Engineer: The target is a peptidase C51 domain-containing protein from Psychrobacter, possibly just one domain of it: MSYEQHQQQASRVPDRNSAPAIAAANASRVALSRSSGYCARYVRKALQSAGYKFTPNPSAYQYASRGTLAQAGFTKISNDMEPQVGDVVVYNRTSSRPHGHIQIFDGNDWVSDFRQNSISPYSGTYSYTTWRDSQYVDDASDRGIYLAMADK

The starting nanobody, numbered sequentially rather than by an antibody scheme, is: EVQLQASGGGLVQAGGSLRLSCAASGSVTKIWETAWYRQSPGKERELVAKSYGRRQTYADSVKGRFTISNDAAKNTVDLQMNSLKPEDTAVYYCNAGATIKQGDESILSQVWGQGTQVTVSS

Predicted structure:
Amino acid sequence: MSYEQHQQQASRVPDRNSAPAIAAANASRVALSRSSGYCARYVRKALQSAGYKFTPNPSAYQYASRGTLAQAGFTKISNDMEPQVGDVVVYNRTSSRPHGHIQIFDGNDWVSDFRQNSISPYSGTYSYTTWRDSQYVDDASDRGIYLAMADK
Amino acid sequence: EVQLQASGGGLVQAGGSLRLSCAASGSVTKIWETAWYRQSPGKERELVAKSYGRRQTYADSVKGRFTISNDAAKNTVDLQMNSLKPEDTAVYYCNAGATIKQGDESILSQVWGQGTQVTVSS
Repeated sequence: MSYEQHQQQASRVPDRNSAPAIAAANASRVALSRSSGYCARYVRKALQSAGYKFTPNPSAYQYASRGTLAQAGFTKISNDMEPQVGDVVVYNRTSSRPHGHIQIFDGNDWVSDFRQNSISPYSGTYSYTTWRDSQYVDDASDRGIYLAMADK
Repeated sequence: EVQLQASGGGLVQAGGSLRLSCAASGSVTKIWETAWYRQSPGKERELVAKSYGRRQTYADSVKGRFTISNDAAKNTVDLQMNSLKPEDTAVYYCNAGATIKQGDESILSQVWGQGTQVTVSS
């Protein structure tokens, strides 16, 4: 199994009772119709309700920059991957958005404190990272592409 | 530099067909959403077709005649225009919400193509 794990596994899809599916469902259930400005609070509560453990951050962008999602058991994946239930996107801060943004995929939509009609929560140009629960990362596909881009 | 490159415009007789294509160039690595707009002289730019995820929407004036599609293998956004009418004469613009590779960072941005003229003669 270990050889096949490294070369042939596609991305695993979380089942309904998995932590990423529970987090996404909880976020989706409480999402507002319009932004409230509290995206980090909403996504934090969704992740905690699914049993993820981490030291919370006051700003959304810190969930990537301070390693909080890694502490919680997420792995950074290529931004080009198709979204999967429970994936988390973190947007870096900008001058107009000093806290950044954080959102989770519910299988159909990206949700934060509100249900988004796009991957982008607001207008403009901004950098972002994508994170997946490490149990559902395909070692050969997701990490291999990522490692090749970081070639030394 | 990142740009969308539109092609497929031209002169066509009423009842004919054209296929507009919009190809991403430069550092675009993924297109998340796409749209086509058009603008006739003296009128405001109007949305013609939009695709996001599994949803497609169309202006009432083009429903049943136009189809928006993505070719993921070619990283293009296409608009198939059938049963063209003189009223479809306009400059057509494509727009995409896209991930752009810039050095070691991935950037989300809206990207516009240059317009392409479609002229439908009676």

Where do they meet?

Analyst: The binder's CDR3 runs along the target strand from Y126 to Y128, with binder L108 lying among target Y91, I119, S120, Y126 and Y128. CDR1 reaches the target's acidic D80 and E82, and CDR2 meets its D109, N117 and S118. All structures and outcomes here are a model's predictions, not measurements.

Engineer: What happens with E to D at position 33 and L to S at position 108?

Analyst: The variant is far less likely to bind, by the model, and has no reliable pose. Binder E33 had a hydrogen bond to target S118, and L108 filled a largely aromatic patch. Both replacements are shorter, so either could fall short of its partners.

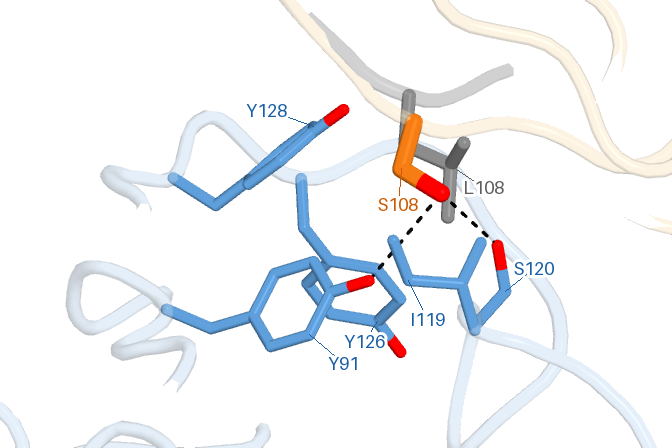
L to S at position 108 near target Y91, Y126 and Y128, with the old side chain gray, the new one orange and target residues blue. The close-ups each come from a single predicted structure, whose polar contacts are dashed; the discussion ignores those that don't recur across predictions.

Engineer: And S to A at position 106 with L to N at position 108?

Analyst: Predicted binding becomes much less likely, with no dependable structure. Alanine lacks the hydroxyl that can bond to target N79, and asparagine brings a polar amide to a patch that probably prefers hydrocarbon.

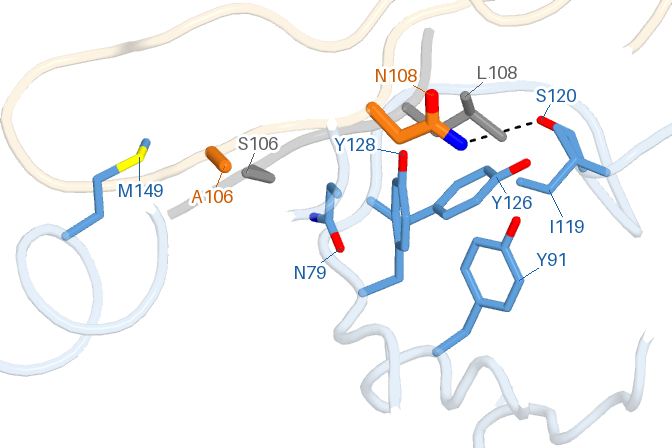
S to A at position 106 and L to N at position 108, with target N79, Y91 and Y128.

Engineer: How about W to F at position 32 and L to M at position 108?

Analyst: The model finds this far less likely to bind and cannot place it confidently. Binder W32 rested against target P83 and I119. Both replacements are hydrophobic, so shape may matter at one or both positions.

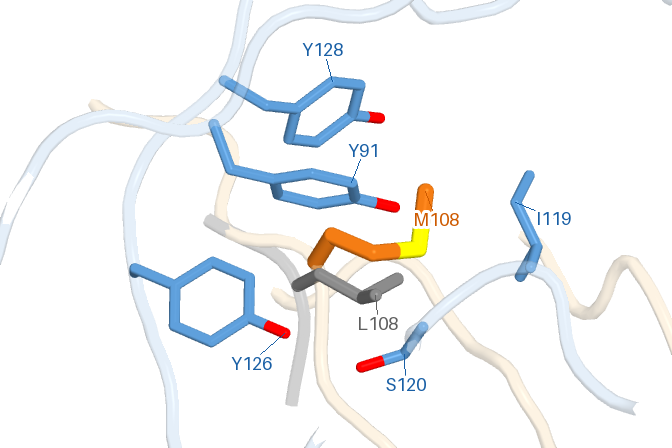
L to M at position 108, with target Y91, I119 and Y128.

Engineer: Take Y to Q at position 52, G to Y at position 53 and S to G at position 106.

Analyst: This variant is more likely to bind, by the model, and becomes the parent. Binder Q52 trades packing on target N117 and S118 for a hydrogen bond to the N117 backbone. Where glycine made no steady contact, Y53 lies against target P83, F105 and W110, also hydrogen bonding to W110. G106 loses target N79 but keeps its backbone bond to Y128, and binder D104 gains a salt bridge to target K76. The added aromatic surface plausibly helps, though no change is isolated.

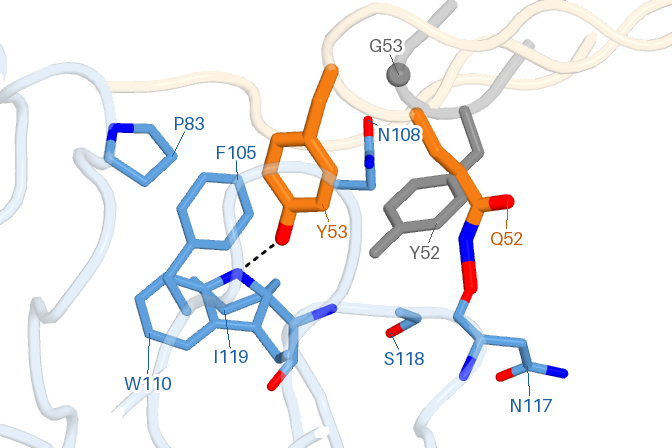
Y to Q at position 52 and G to Y at position 53, with target P83, F105, W110 and N117.

Engineer: What about T to K at position 29 and Q to S at position 52?

Analyst: The predicted chance of binding is about the same, so the parent stays. Binder T29 only grazed target D80, and lysine finds no steady partner. S52 keeps the bond to the target's N117 backbone, suggesting that a smaller polar residue can serve.

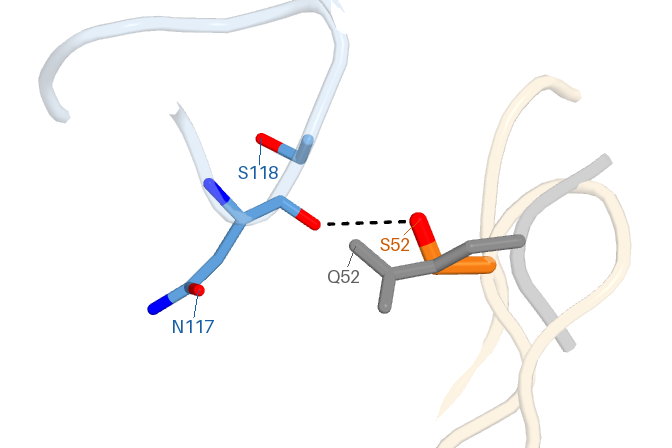
Q to S at position 52, with target N117 and S118.

Engineer: Suppose K to R at position 30, I to V at position 107 and L to H at position 108.

Analyst: Binding is much less likely in the model, which settles on no pose. Arginine keeps the charge that paired with target E82, and valine only trims a side chain touching target S127. The polar histidine ring is the least conservative change, making it my main suspect.

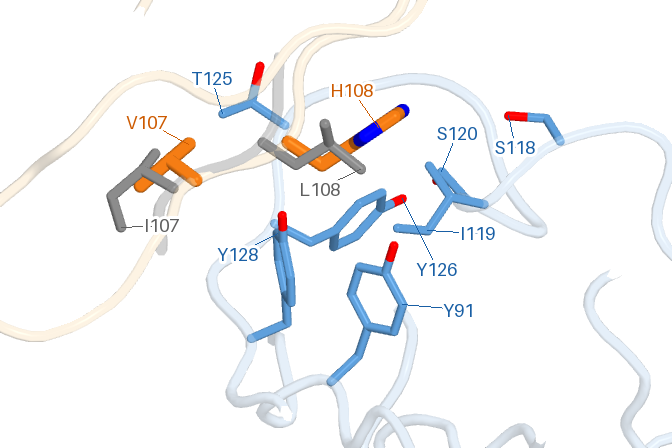
I to V at position 107 and L to H at position 108, with target Y91, Y126 and Y128.

Engineer: And E to Q at position 105, G to N at position 106 and L to H at position 108?

Analyst: By the model, it is far less likely to bind, with no trustworthy placement. In the parent, E105 bonds to target N92, while G106 and L108 pair with the target strand through their backbones. Histidine is shared with the previous variant, but the other changes could also disturb this stretch.

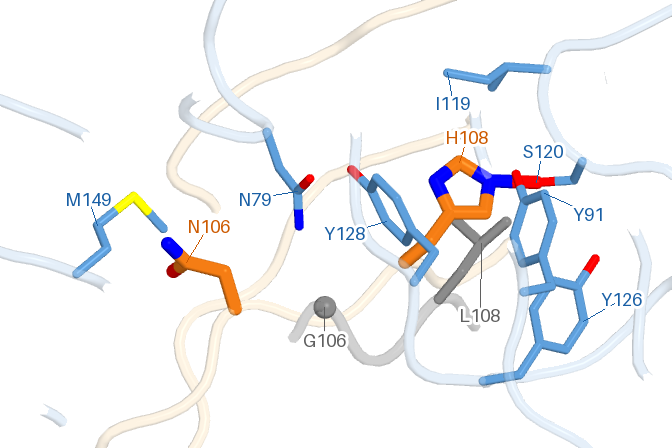
G to N at position 106 and L to H at position 108, with target N79, Y126 and Y128.

Engineer: What do Q to R at position 102 and G to T at position 106 do?

Analyst: They leave the variant less likely to bind, by the model. Neither residue at binder position 102 holds a contact. T106 gains a hydrogen bond to target N79 but loses the backbone bond to Y128, and the salt bridge to target K76 disappears. Threonine's branching may shift the loop.

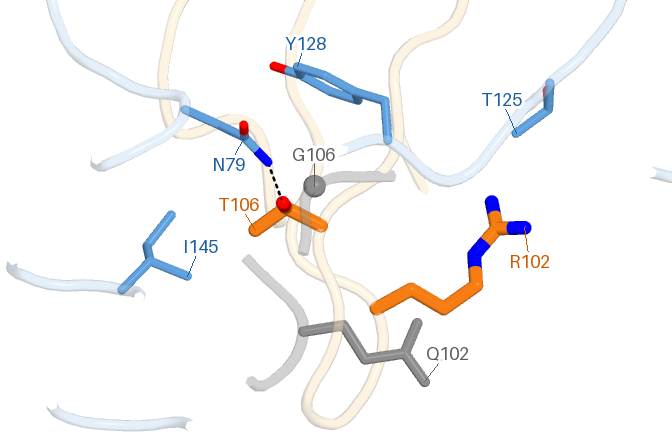
Q to R at position 102 and G to T at position 106, with target N79 and Y128.

Engineer: Consider T to S at position 29, G to L at position 97 and K to R at position 101.

Analyst: The model rates this more likely to bind, making it the new parent. Binder S29 turns a glancing contact with target D80 into a hydrogen bond. From positions that had no steady contact, R101 forms a salt bridge with D80 and L97 leans on target S120. Together these may outweigh binder Y53 losing its P83 packing and W110 bond.

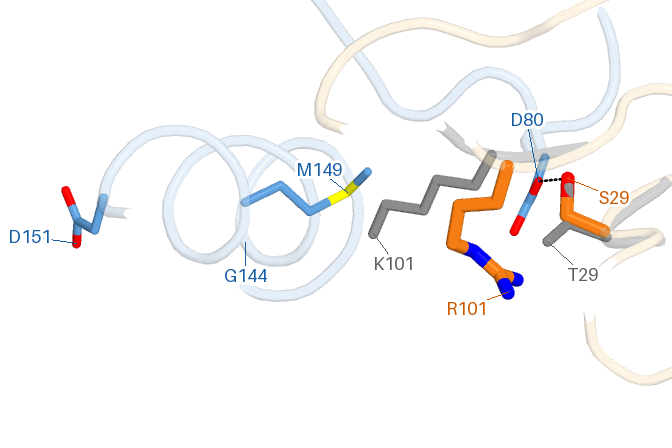
T to S at position 29 and K to R at position 101, with target D80.

Engineer: How do Y to A at position 53, T to F at position 99 and L to V at position 108 fare?

Analyst: Predicted binding is far less likely, and no convincing pose emerges. Alanine removes the ring lying on target F105, phenylalanine removes the hydroxyl available to target Y128, and valine shortens the reach into the aromatic patch. Any could contribute.

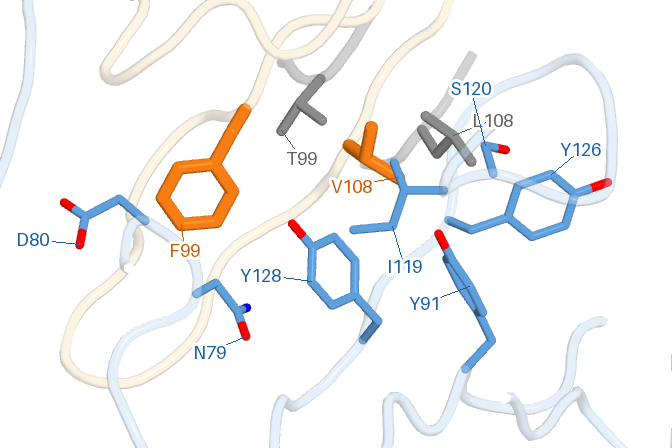
T to F at position 99 and L to V at position 108, with target Y91 and Y128.

Engineer: What about S to G at position 29, D to E at position 104 and L to V at position 108?

Analyst: This is much less likely to bind, by the model. Binder G29 loses the bond to target D80, while E104 keeps the K76 salt bridge and adds contact with target Y146. V108 retains its backbone bond and touches the target tyrosines but misses I119 and S120, so it may underfill the patch.

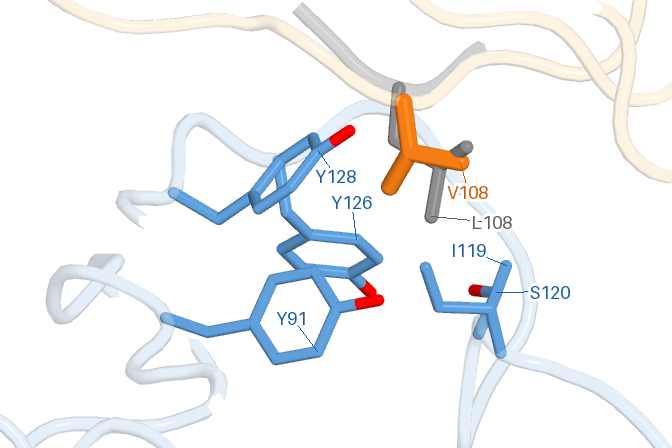
L to V at position 108, with target Y91, I119, S120 and Y128.

Engineer: And Y to F at position 53, G to A at position 103 and G to Q at position 106?

Analyst: The model sees about the same likelihood of binding, and the parent stands. Binder F53 packs on target F105 and N108 as tyrosine did, so the hydroxyl looks dispensable. A103 loses only a faint touch on target M149. Q106 bonds to target N79 while keeping the Y128 backbone bond, perhaps offsetting lost links to target K76 and N92.

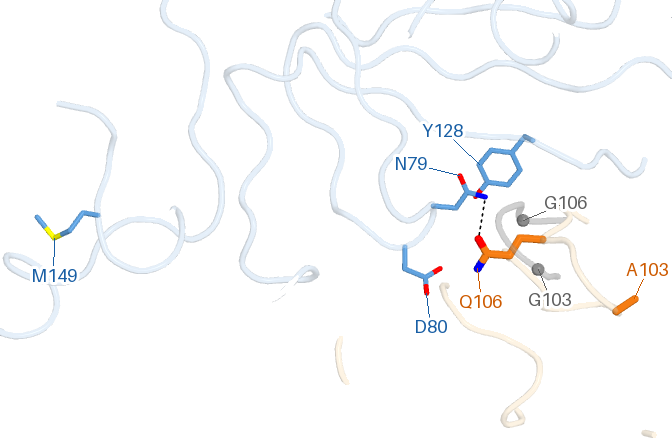
G to A at position 103 and G to Q at position 106, with target N79, Y128 and M149.

Engineer: Take K to N at position 30, Y to Q at position 53 and D to H at position 104.

Analyst: That variant comes out less likely to bind in the model. Binder N30 loses the salt bridge to target E82, Q53 leaves target F105 for S118, and H104 exchanges the K76 salt bridge for a hydrogen bond to target Y146. Weaker charge pairing and the missing ring are both plausible causes.

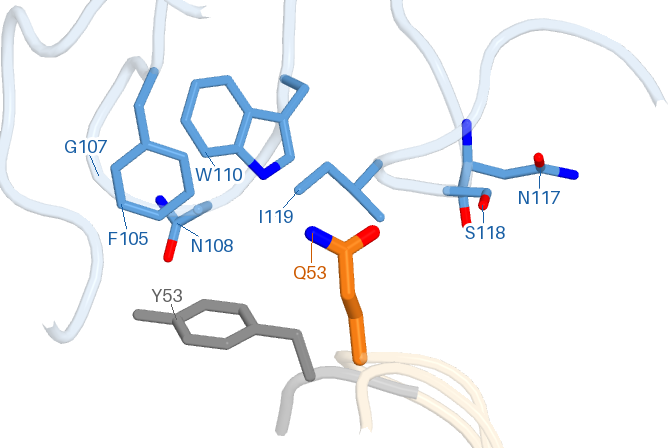
Y to Q at position 53, with target F105, N108 and S118.

Engineer: What happens with T to S at position 99 and Q to A at position 102?

Analyst: Binding becomes more likely, by the model, and this is now the parent. Binder S99 keeps threonine's hydrogen bond and packing with target Y128, and position 102 still has no steady partner. Binder W32 regains a bond to Y128 and Y53 returns to target P83, while L108 loses target I119. The contacts don't clearly explain the gain.

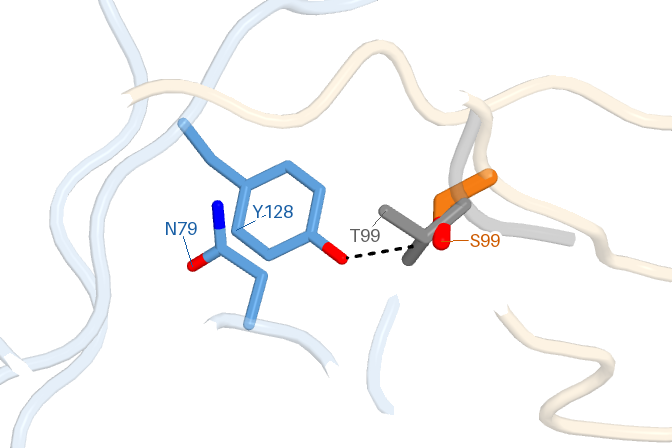
T to S at position 99, with target N79 and Y128.

Engineer: How about W to Y at position 32, R to M at position 101 and L to W at position 108?

Analyst: The model makes binding far less likely and offers no firm pose. Binder W32 spanned target P83, I119 and Y128, which tyrosine may not manage, whereas R101 only brushed target D80 in the parent. Tryptophan may be too bulky for leucine's place.

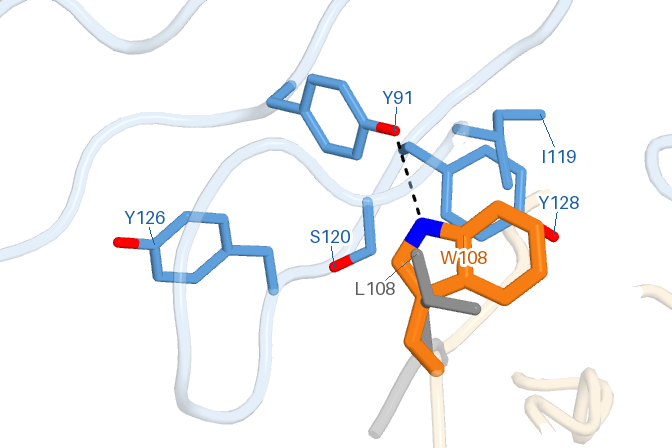
L to W at position 108, with target Y91, Y126 and Y128.

Engineer: And S to E at position 29, S to L at position 99 and D to W at position 104?

Analyst: It is much less likely to bind, by the model. Binder E29 loses the bond to target D80, possibly through charge repulsion. L99 packs on target N79, D80 and Y128 but loses the hydrogen bond, and W104 touches target K76 without a salt bridge. Extra packing apparently does not compensate.

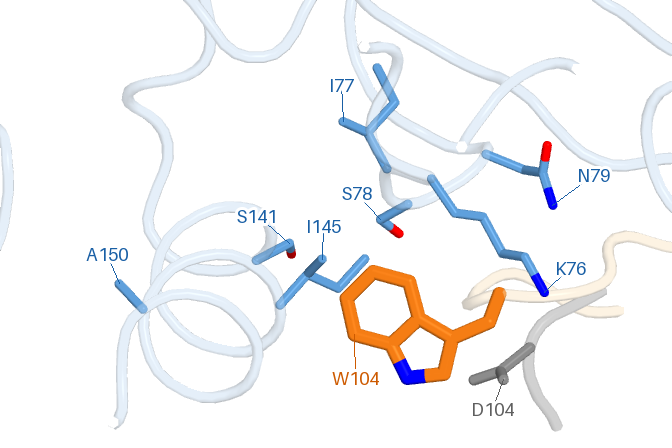
D to W at position 104, with target K76, I77 and S78.

Engineer: Which design comes out best, and what does this target want?

Analyst: The best carries S29, Q52, Y53, L97, S99, R101, A102 and G106 as its changes. It has a confidently modelled interface and is far more likely to bind than the start, by the model: EVQLQASGGGLVQAGGSLRLSCAASGSVSKIWETAWYRQSPGKERELVAKSQYRRQTYADSVKGRFTISNDAAKNTVDLQMNSLKPEDTAVYYCNALASIRAGDEGILSQVWGQGTQVTVSS

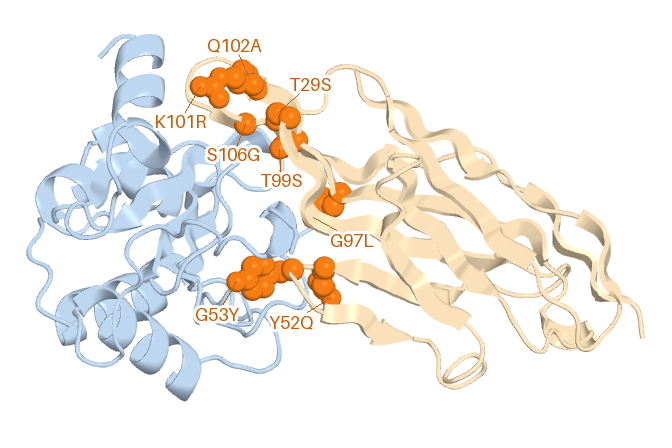
The final complex, with the target pale blue, the binder pale orange and side chains that differ from the start as orange spheres.

The predictions favor CDR3 backbone pairing with target Y126 and Y128 through binder positions 108 and 106, with leucine at 108. Every variant replacing that leucine fares far worse, whether the substitute is smaller, larger or polar, though each carries other changes too. Position 106 accommodates glycine or glutamine, while threonine looks less suitable.

Around that core, they favor binder W32 against target P83 and I119, an aromatic ring at 53 against target F105, and a polar residue at 52 for the target's N117 backbone. Small hydroxyl side chains suit 29 and 99, facing target D80 and Y128, and L97 adds packing on target S120. Binder K30, R55 and D104 complement target E82, D109 and K76, although the last pairing seems negotiable. The predictions argue against an acid facing target D80 and against replacing the polar contacts at 99 and 104 with hydrophobic bulk.